Q: The target is a YozE SAM-like domain-containing protein from Sphingomonadaceae.

Target sequence: MSRQGPCEMSEPFGQWLLKQHLREGWVGDLARAGKSDPKFPKSGSPEDVRARLRELMAEGDMFEAVDDAETDWLSY

Starting binder: GLSEAEKERLYRRAIILAGRPESMAEYGASYPKQAELFEKARAAFESGSPELREYAIEYMIYREERQKRKQ

Computed backbone of the complex, before any changes:
């Protein structure tokens, strides 16, 4: 049985997300924006990424992209 | 049509989102039909409705089709 829960994750969401920078679609767009952002929370949770997007006044589509990225990350 | 494996993938993703209602707060007004379908799935999640699987899959199909059209 696969392990569940945050204490079993091997990679922070922010770090995982930046590795998606070659993907097509909104998750890729989000990853590319994160690589260009010196304040991107590389060790952060999905909520940390949302907080950064709020600071940048990002459009709603970017928040939907975070949701999509998070569900992929958790479907590991 | 969608395979049973793909339907299961969509269901699992929808359950994650329905368990965190704040996830739609940032973009729900931009996509009112999607928000309507999400609320239907979320209400089924909160009430333990036997129709949750059907509603969750409907939401995710709409969401993915909408995203394809925007790209």

A: Every structure and every effect on binding described here is a computed prediction, not a measurement.

Q: What do the binder changes S23A and Q71Y do in the first trial?

A: They are predicted to stabilize the complex, and the result becomes the working design. At the binder's tail, Q71 only grazes target G25 and W26, whereas the larger tyrosine lies against both and hydrogen-bonds to the G25 backbone. Binder loop position 23 hardly reaches the target either way, though nearby R20 switches its salt bridge from target E70 to D67, so either change could contribute.

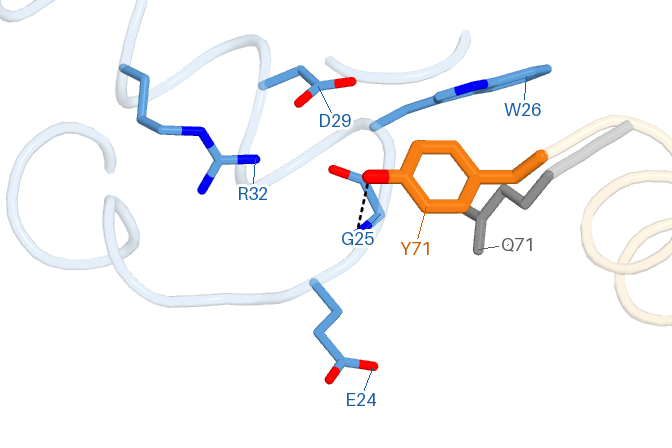
Q71Y near target G25 and W26, with the old side chain gray, the new one orange and target residues blue. Here and below, any dashes link polar atoms that lie close in one sampled model; some don't hold up in repeat predictions, and the text doesn't count them.

Q: What about R20L with E26D?

A: This pair is also predicted to stabilize the complex, and both are kept. In the binder's loop, R20 pairs with target D67 but sits near the positive R50 and R54. Leucine rests against target E70 instead, plausibly relieving repulsion. The shorter D26 retains the glutamate's salt bridge to target R54 and contact with F63, while the backbone of binder M24 gains a hydrogen bond to target D67.

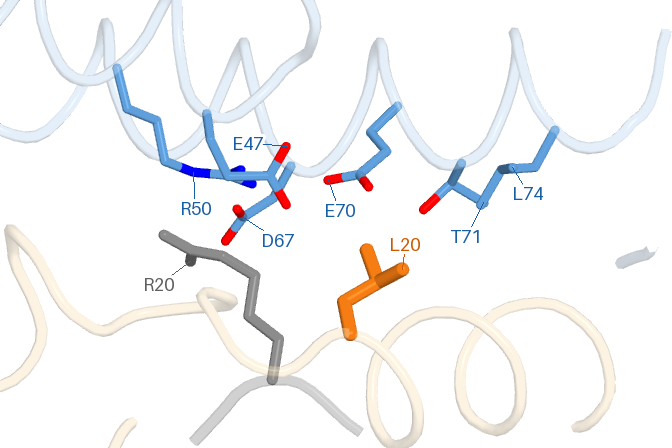
R20L among target R50, D67 and E70.

Q: How do Q67K and Y71Q fare?

A: Predicted stability is about the same, so the working design stays. In the binder's third helix, Q67 hydrogen-bonds to target E64 and D68; lysine instead makes a salt bridge to D68 and touches W26. Removing binder Y71 gives up its hold on target G25 and most contact with W26. A gain and a loss may cancel.

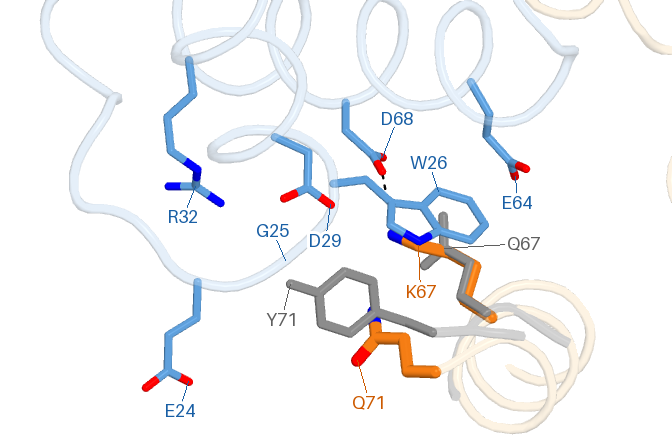
Q67K and Y71Q with target G25, W26, E64 and D68.

Q: And if Q67K comes with Y27R?

A: That is predicted to destabilize the complex greatly, and neither is kept. Binder loop residue Y27 lies across target G60, F63, E64 and D67, hydrogen-bonding to the last. The variant cannot be placed reliably, so its contacts are unknown. Since Q67K is tolerated in the previous trial, losing the aromatic ring is the likelier cause.

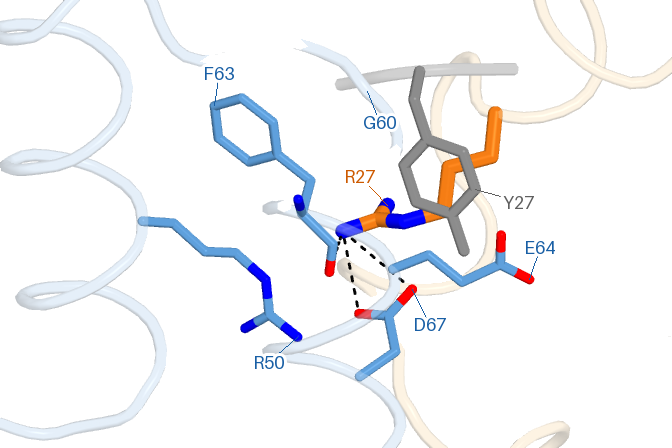
Y27R beside target G60, F63, E64 and D67.

Q: What happens with Y27F and R66N?

A: A large destabilization is predicted, and the pair is dropped. Phenylalanine lacks the hydroxyl that bonds to target D67, and asparagine cannot reproduce the salt bridge from binder R66, in the third helix, to target E64. Either loss could matter, but there is no dependable structure to consult.

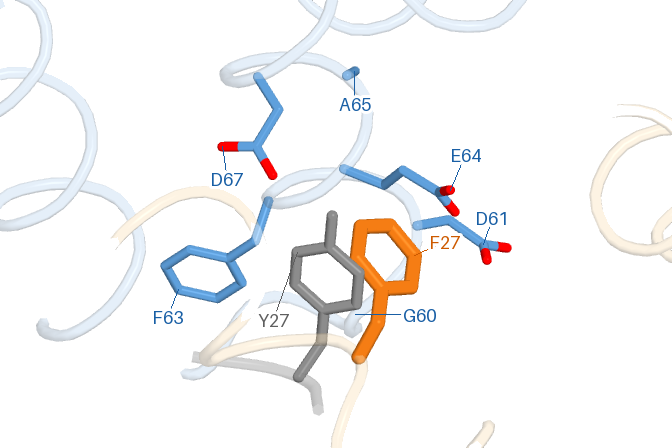
Y27F laid onto the earlier design's pose, near target F63, E64 and D67.

Q: What comes of I61A and K70L?

A: They are predicted to stabilize the complex greatly, and both enter the working design. In the third helix, binder K70 touches target W26 and forms a salt bridge with D61. Leucine keeps only the W26 contact, and a nonpolar side chain may suit that ring better. Binder R63 also gains a hydrogen bond to the backbone of target E64, while binder Q34 loses its bond to that residue. Binder position 61 has no consistent target contact before or after, though an indirect effect remains possible.

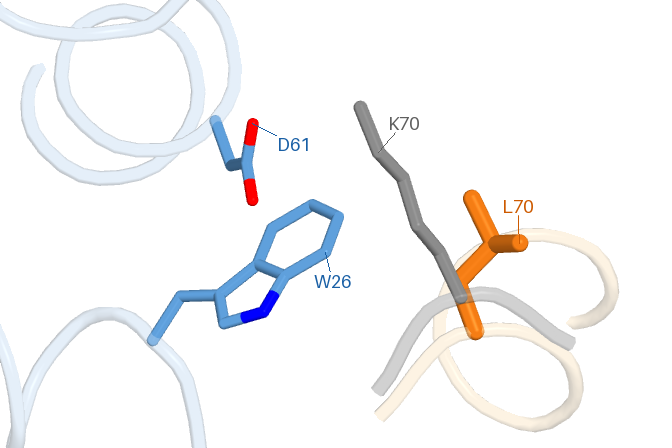
K70L next to target W26 and D61.

Q: How does the design respond to I16V and Y31R?

A: The changes are predicted to destabilize the complex severely and are discarded. I16, in the binder's first helix, rests on target T71, while loop residue Y31 only skims target G60, D61 and E64. Valine shortens one side chain and arginine adds charge at the other, but the variant's placement is uncertain and these modest contacts do not explain so large an effect.

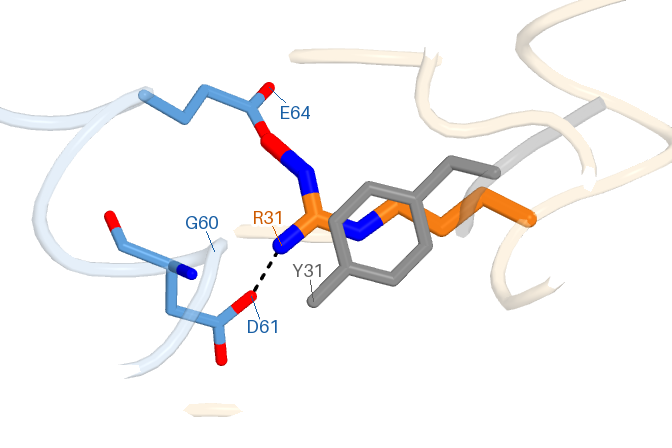
Y31R alongside target G60, D61 and E64.

Q: What about E22G with L70K?

A: Strong destabilization is predicted, so the working design stands. Binder loop residue E22 lies against target R50, albeit near the like-charged E47; glycine barely reaches R50 and may loosen the loop. Binder K70 regains its salt bridge to target D61 but lacks leucine's contact with W26. Binder Q67 loses touch with W26 too, suggesting that covering this ring matters more than adding charge pairs.

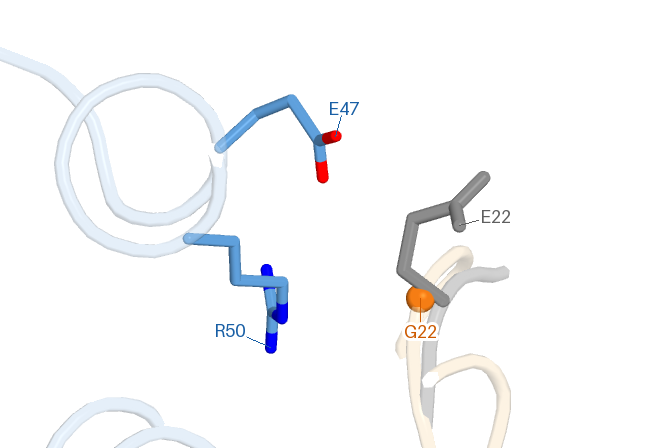
E22G near target E47 and R50.

Q: What is the result of I16N and Q67R?

A: They are predicted to destabilize the complex sharply and are set aside. Asparagine puts a polar group where binder I16 meets target T71. Arginine could complement the nearby acids, but may fit poorly where binder Q67 touches target W26 and hydrogen-bonds to E64 and D68. No trustworthy arrangement emerges to confirm either idea.

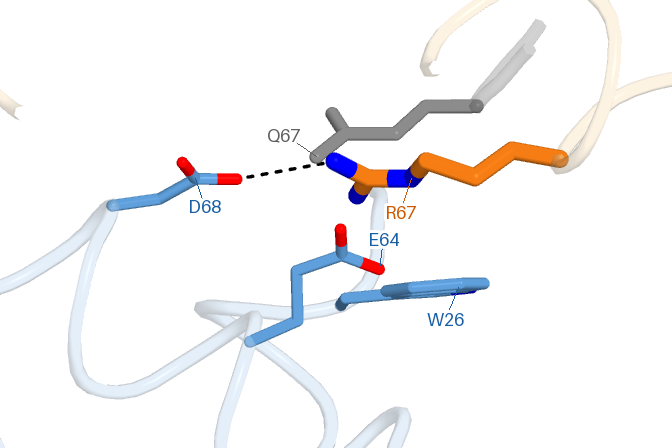
Q67R among target W26, E64 and D68.

Q: And two tyrosines, R13Y and R66Y?

A: The prediction is a heavily destabilized complex with no clear binding geometry, so both arginines stay. From the first helix, binder R13 forms salt bridges with target D68 and D72 and leans on T71, while binder R66 pairs with target E64. Removing two positive charges from opposite this acidic surface is a plausible cause.

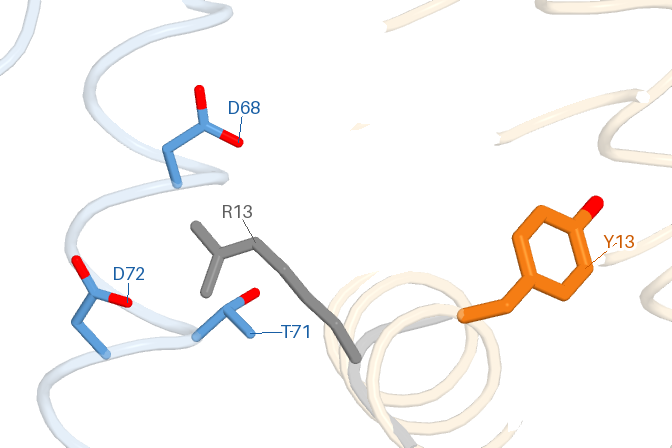
R13Y laid onto the earlier design's pose, beside target D68, T71 and D72.

Q: Where do L70R and Y71Q lead?

A: To a large predicted destabilization, and neither carries forward. Binder R70 leaves target W26 for salt bridges with D61 and E64, and binder Q71 loses tyrosine's contacts with target G25 and W26. Again, extra charge pairs seem a poor exchange for packing around the tryptophan.

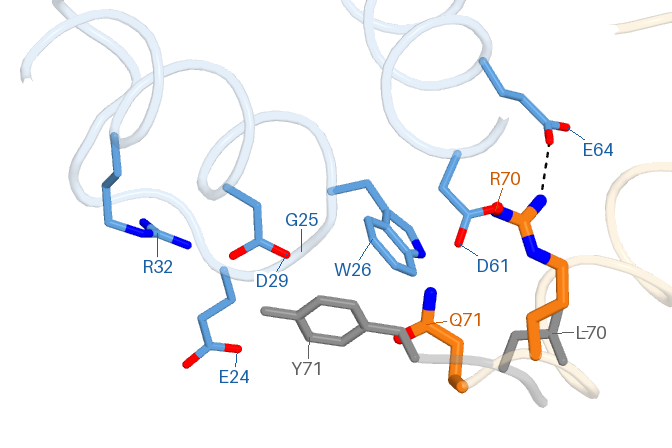
L70R and Y71Q with target G25, W26, D61 and E64.

Q: What do R13K and L17F do?

A: Together they are predicted to destabilize the complex greatly, and are not adopted. Lysine keeps the charge but may not span target D68 and D72 as arginine's broad tip does. Phenylalanine may crowd the spot where binder L17, also in the first helix, meets target D67. Both are inferences, since the new contacts are unresolved.

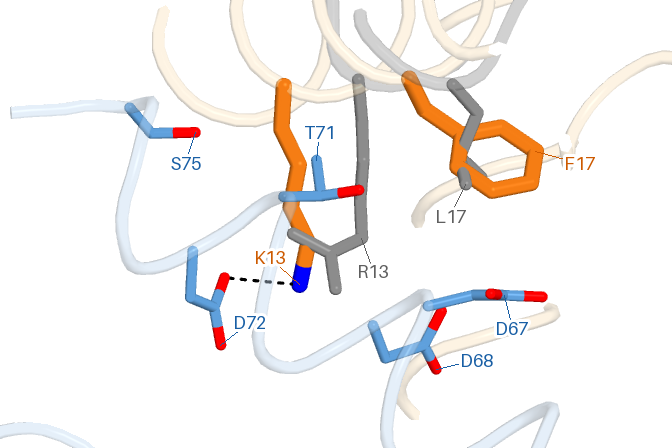
R13K and L17F near target D67, D68, T71 and D72.

Q: How about Y27H with Y71S?

A: Severe destabilization is predicted, so the tyrosines remain. Histidine offers a smaller, more polar ring to the target patch around F63 and D67, and serine is probably too short to cover target G25 and W26. The variant has no reliable placement, and the two effects cannot be separated.

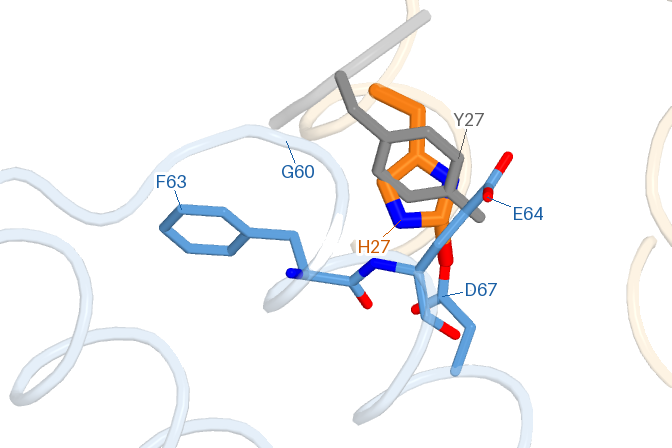
Y27H with target G60, F63, E64 and D67.

Q: What follows from Y31H and L70F?

A: This pair is predicted to destabilize the complex strongly and is left out. Binder Y31 only brushes the target, while L70 sits against target W26. Phenylalanine may be the less suitable shape there, or Y31 may support the binder's own loop. Without a credible structure, the cause stays open.

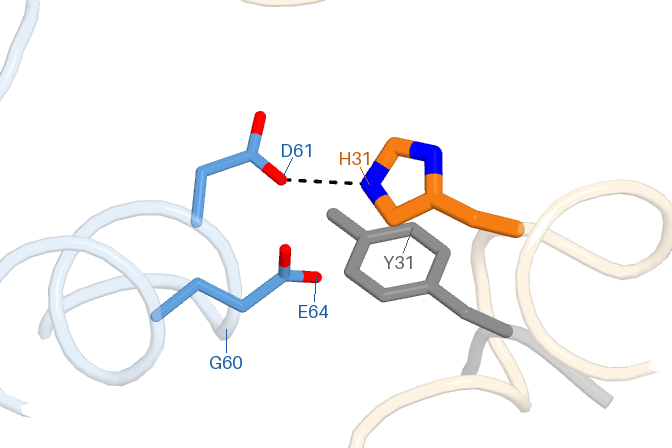
Y31H close to target G60, D61 and E64.

Q: What about R63N and Y71Q?

A: A greatly destabilized complex is predicted, with no settled arrangement, and the working design is unchanged. From the third helix, binder R63 bridges target E64 and D68 and hydrogen-bonds to the E64 backbone. Short, neutral asparagine is unlikely to replace that network, though losing binder Y71 from target G25 and W26 may also contribute.

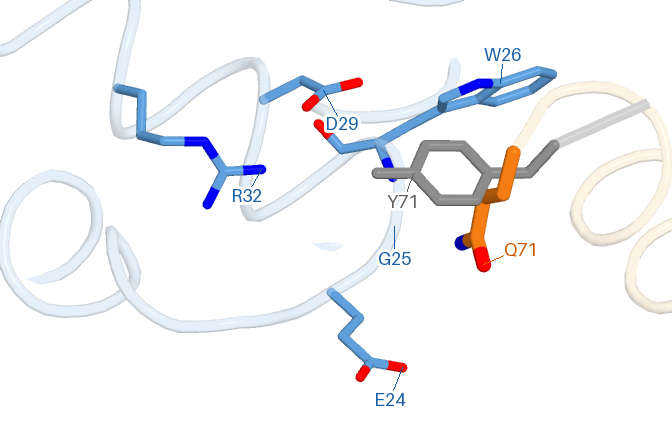
Y71Q laid onto the earlier design's pose, near target G25 and W26.

Q: And Y27F with R66Y?

A: These too are predicted to destabilize the complex greatly, and are rejected. As with Y27F and R66N, the hydroxyl for target D67 and the charge for target E64 disappear together, and the new geometry is uncertain. Neither trial shows which loss matters more.

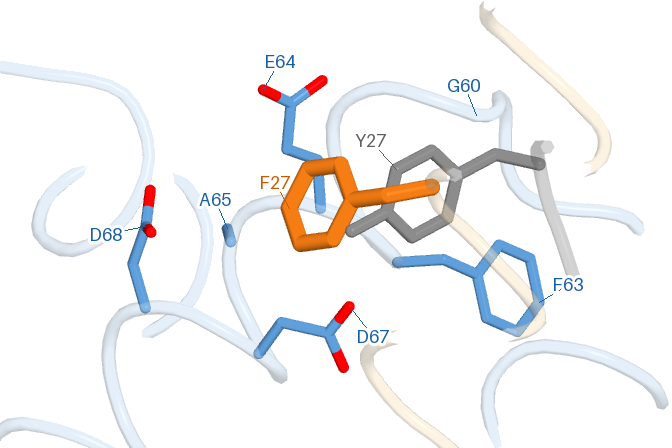
Y27F laid onto the earlier design's pose, among target G60, F63, E64 and D67.

Q: Which design is best overall?

A: The one carrying R20L, S23A, E26D, I61A, K70L and Q71Y. It is predicted to form a far more stable complex than the starting binder, with a confidently modelled interface.

Final sequence: GLSEAEKERLYRRAIILAGLPEAMADYGASYPKQAELFEKARAAFESGSPELREYAIEYMAYREERQKRLY

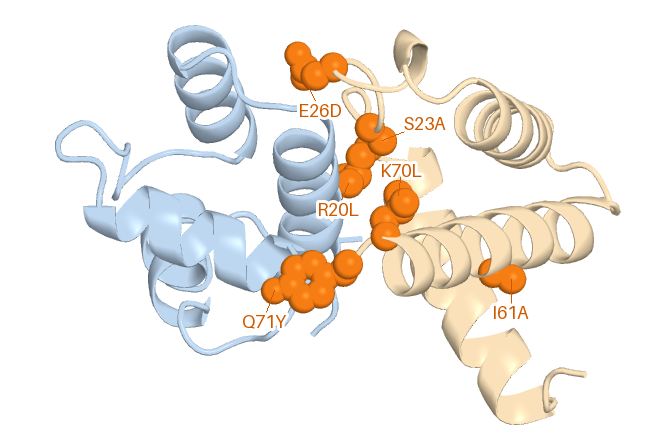
The whole final complex, with the target pale blue, the binder pale orange and side chains that differ from the start as orange spheres.

Q: What does this target want from a binder?

A: The predictions favor arginines at binder positions 13, 63 and 66, facing the target's acidic E64, D68 and D72. They also favor tyrosine at binder position 27, covering target F63 and hydrogen-bonding to D67, and aliphatic side chains at binder positions 16 and 17 against target T71 and D67.

Around target W26, the preferred binder residues are L70, Y71 and Q67, although K67 with Q71 does about as well. Near target R50 and R54, the predictions favor a neutral or acidic binder loop, with L20, E22 and D26.

They argue against positive charge at binder positions 20 and 70, even where it makes salt bridges, and against assuming that similar side chains are interchangeable. Because every trial pairs two changes, these preferences are firmer for the combinations than for any single residue.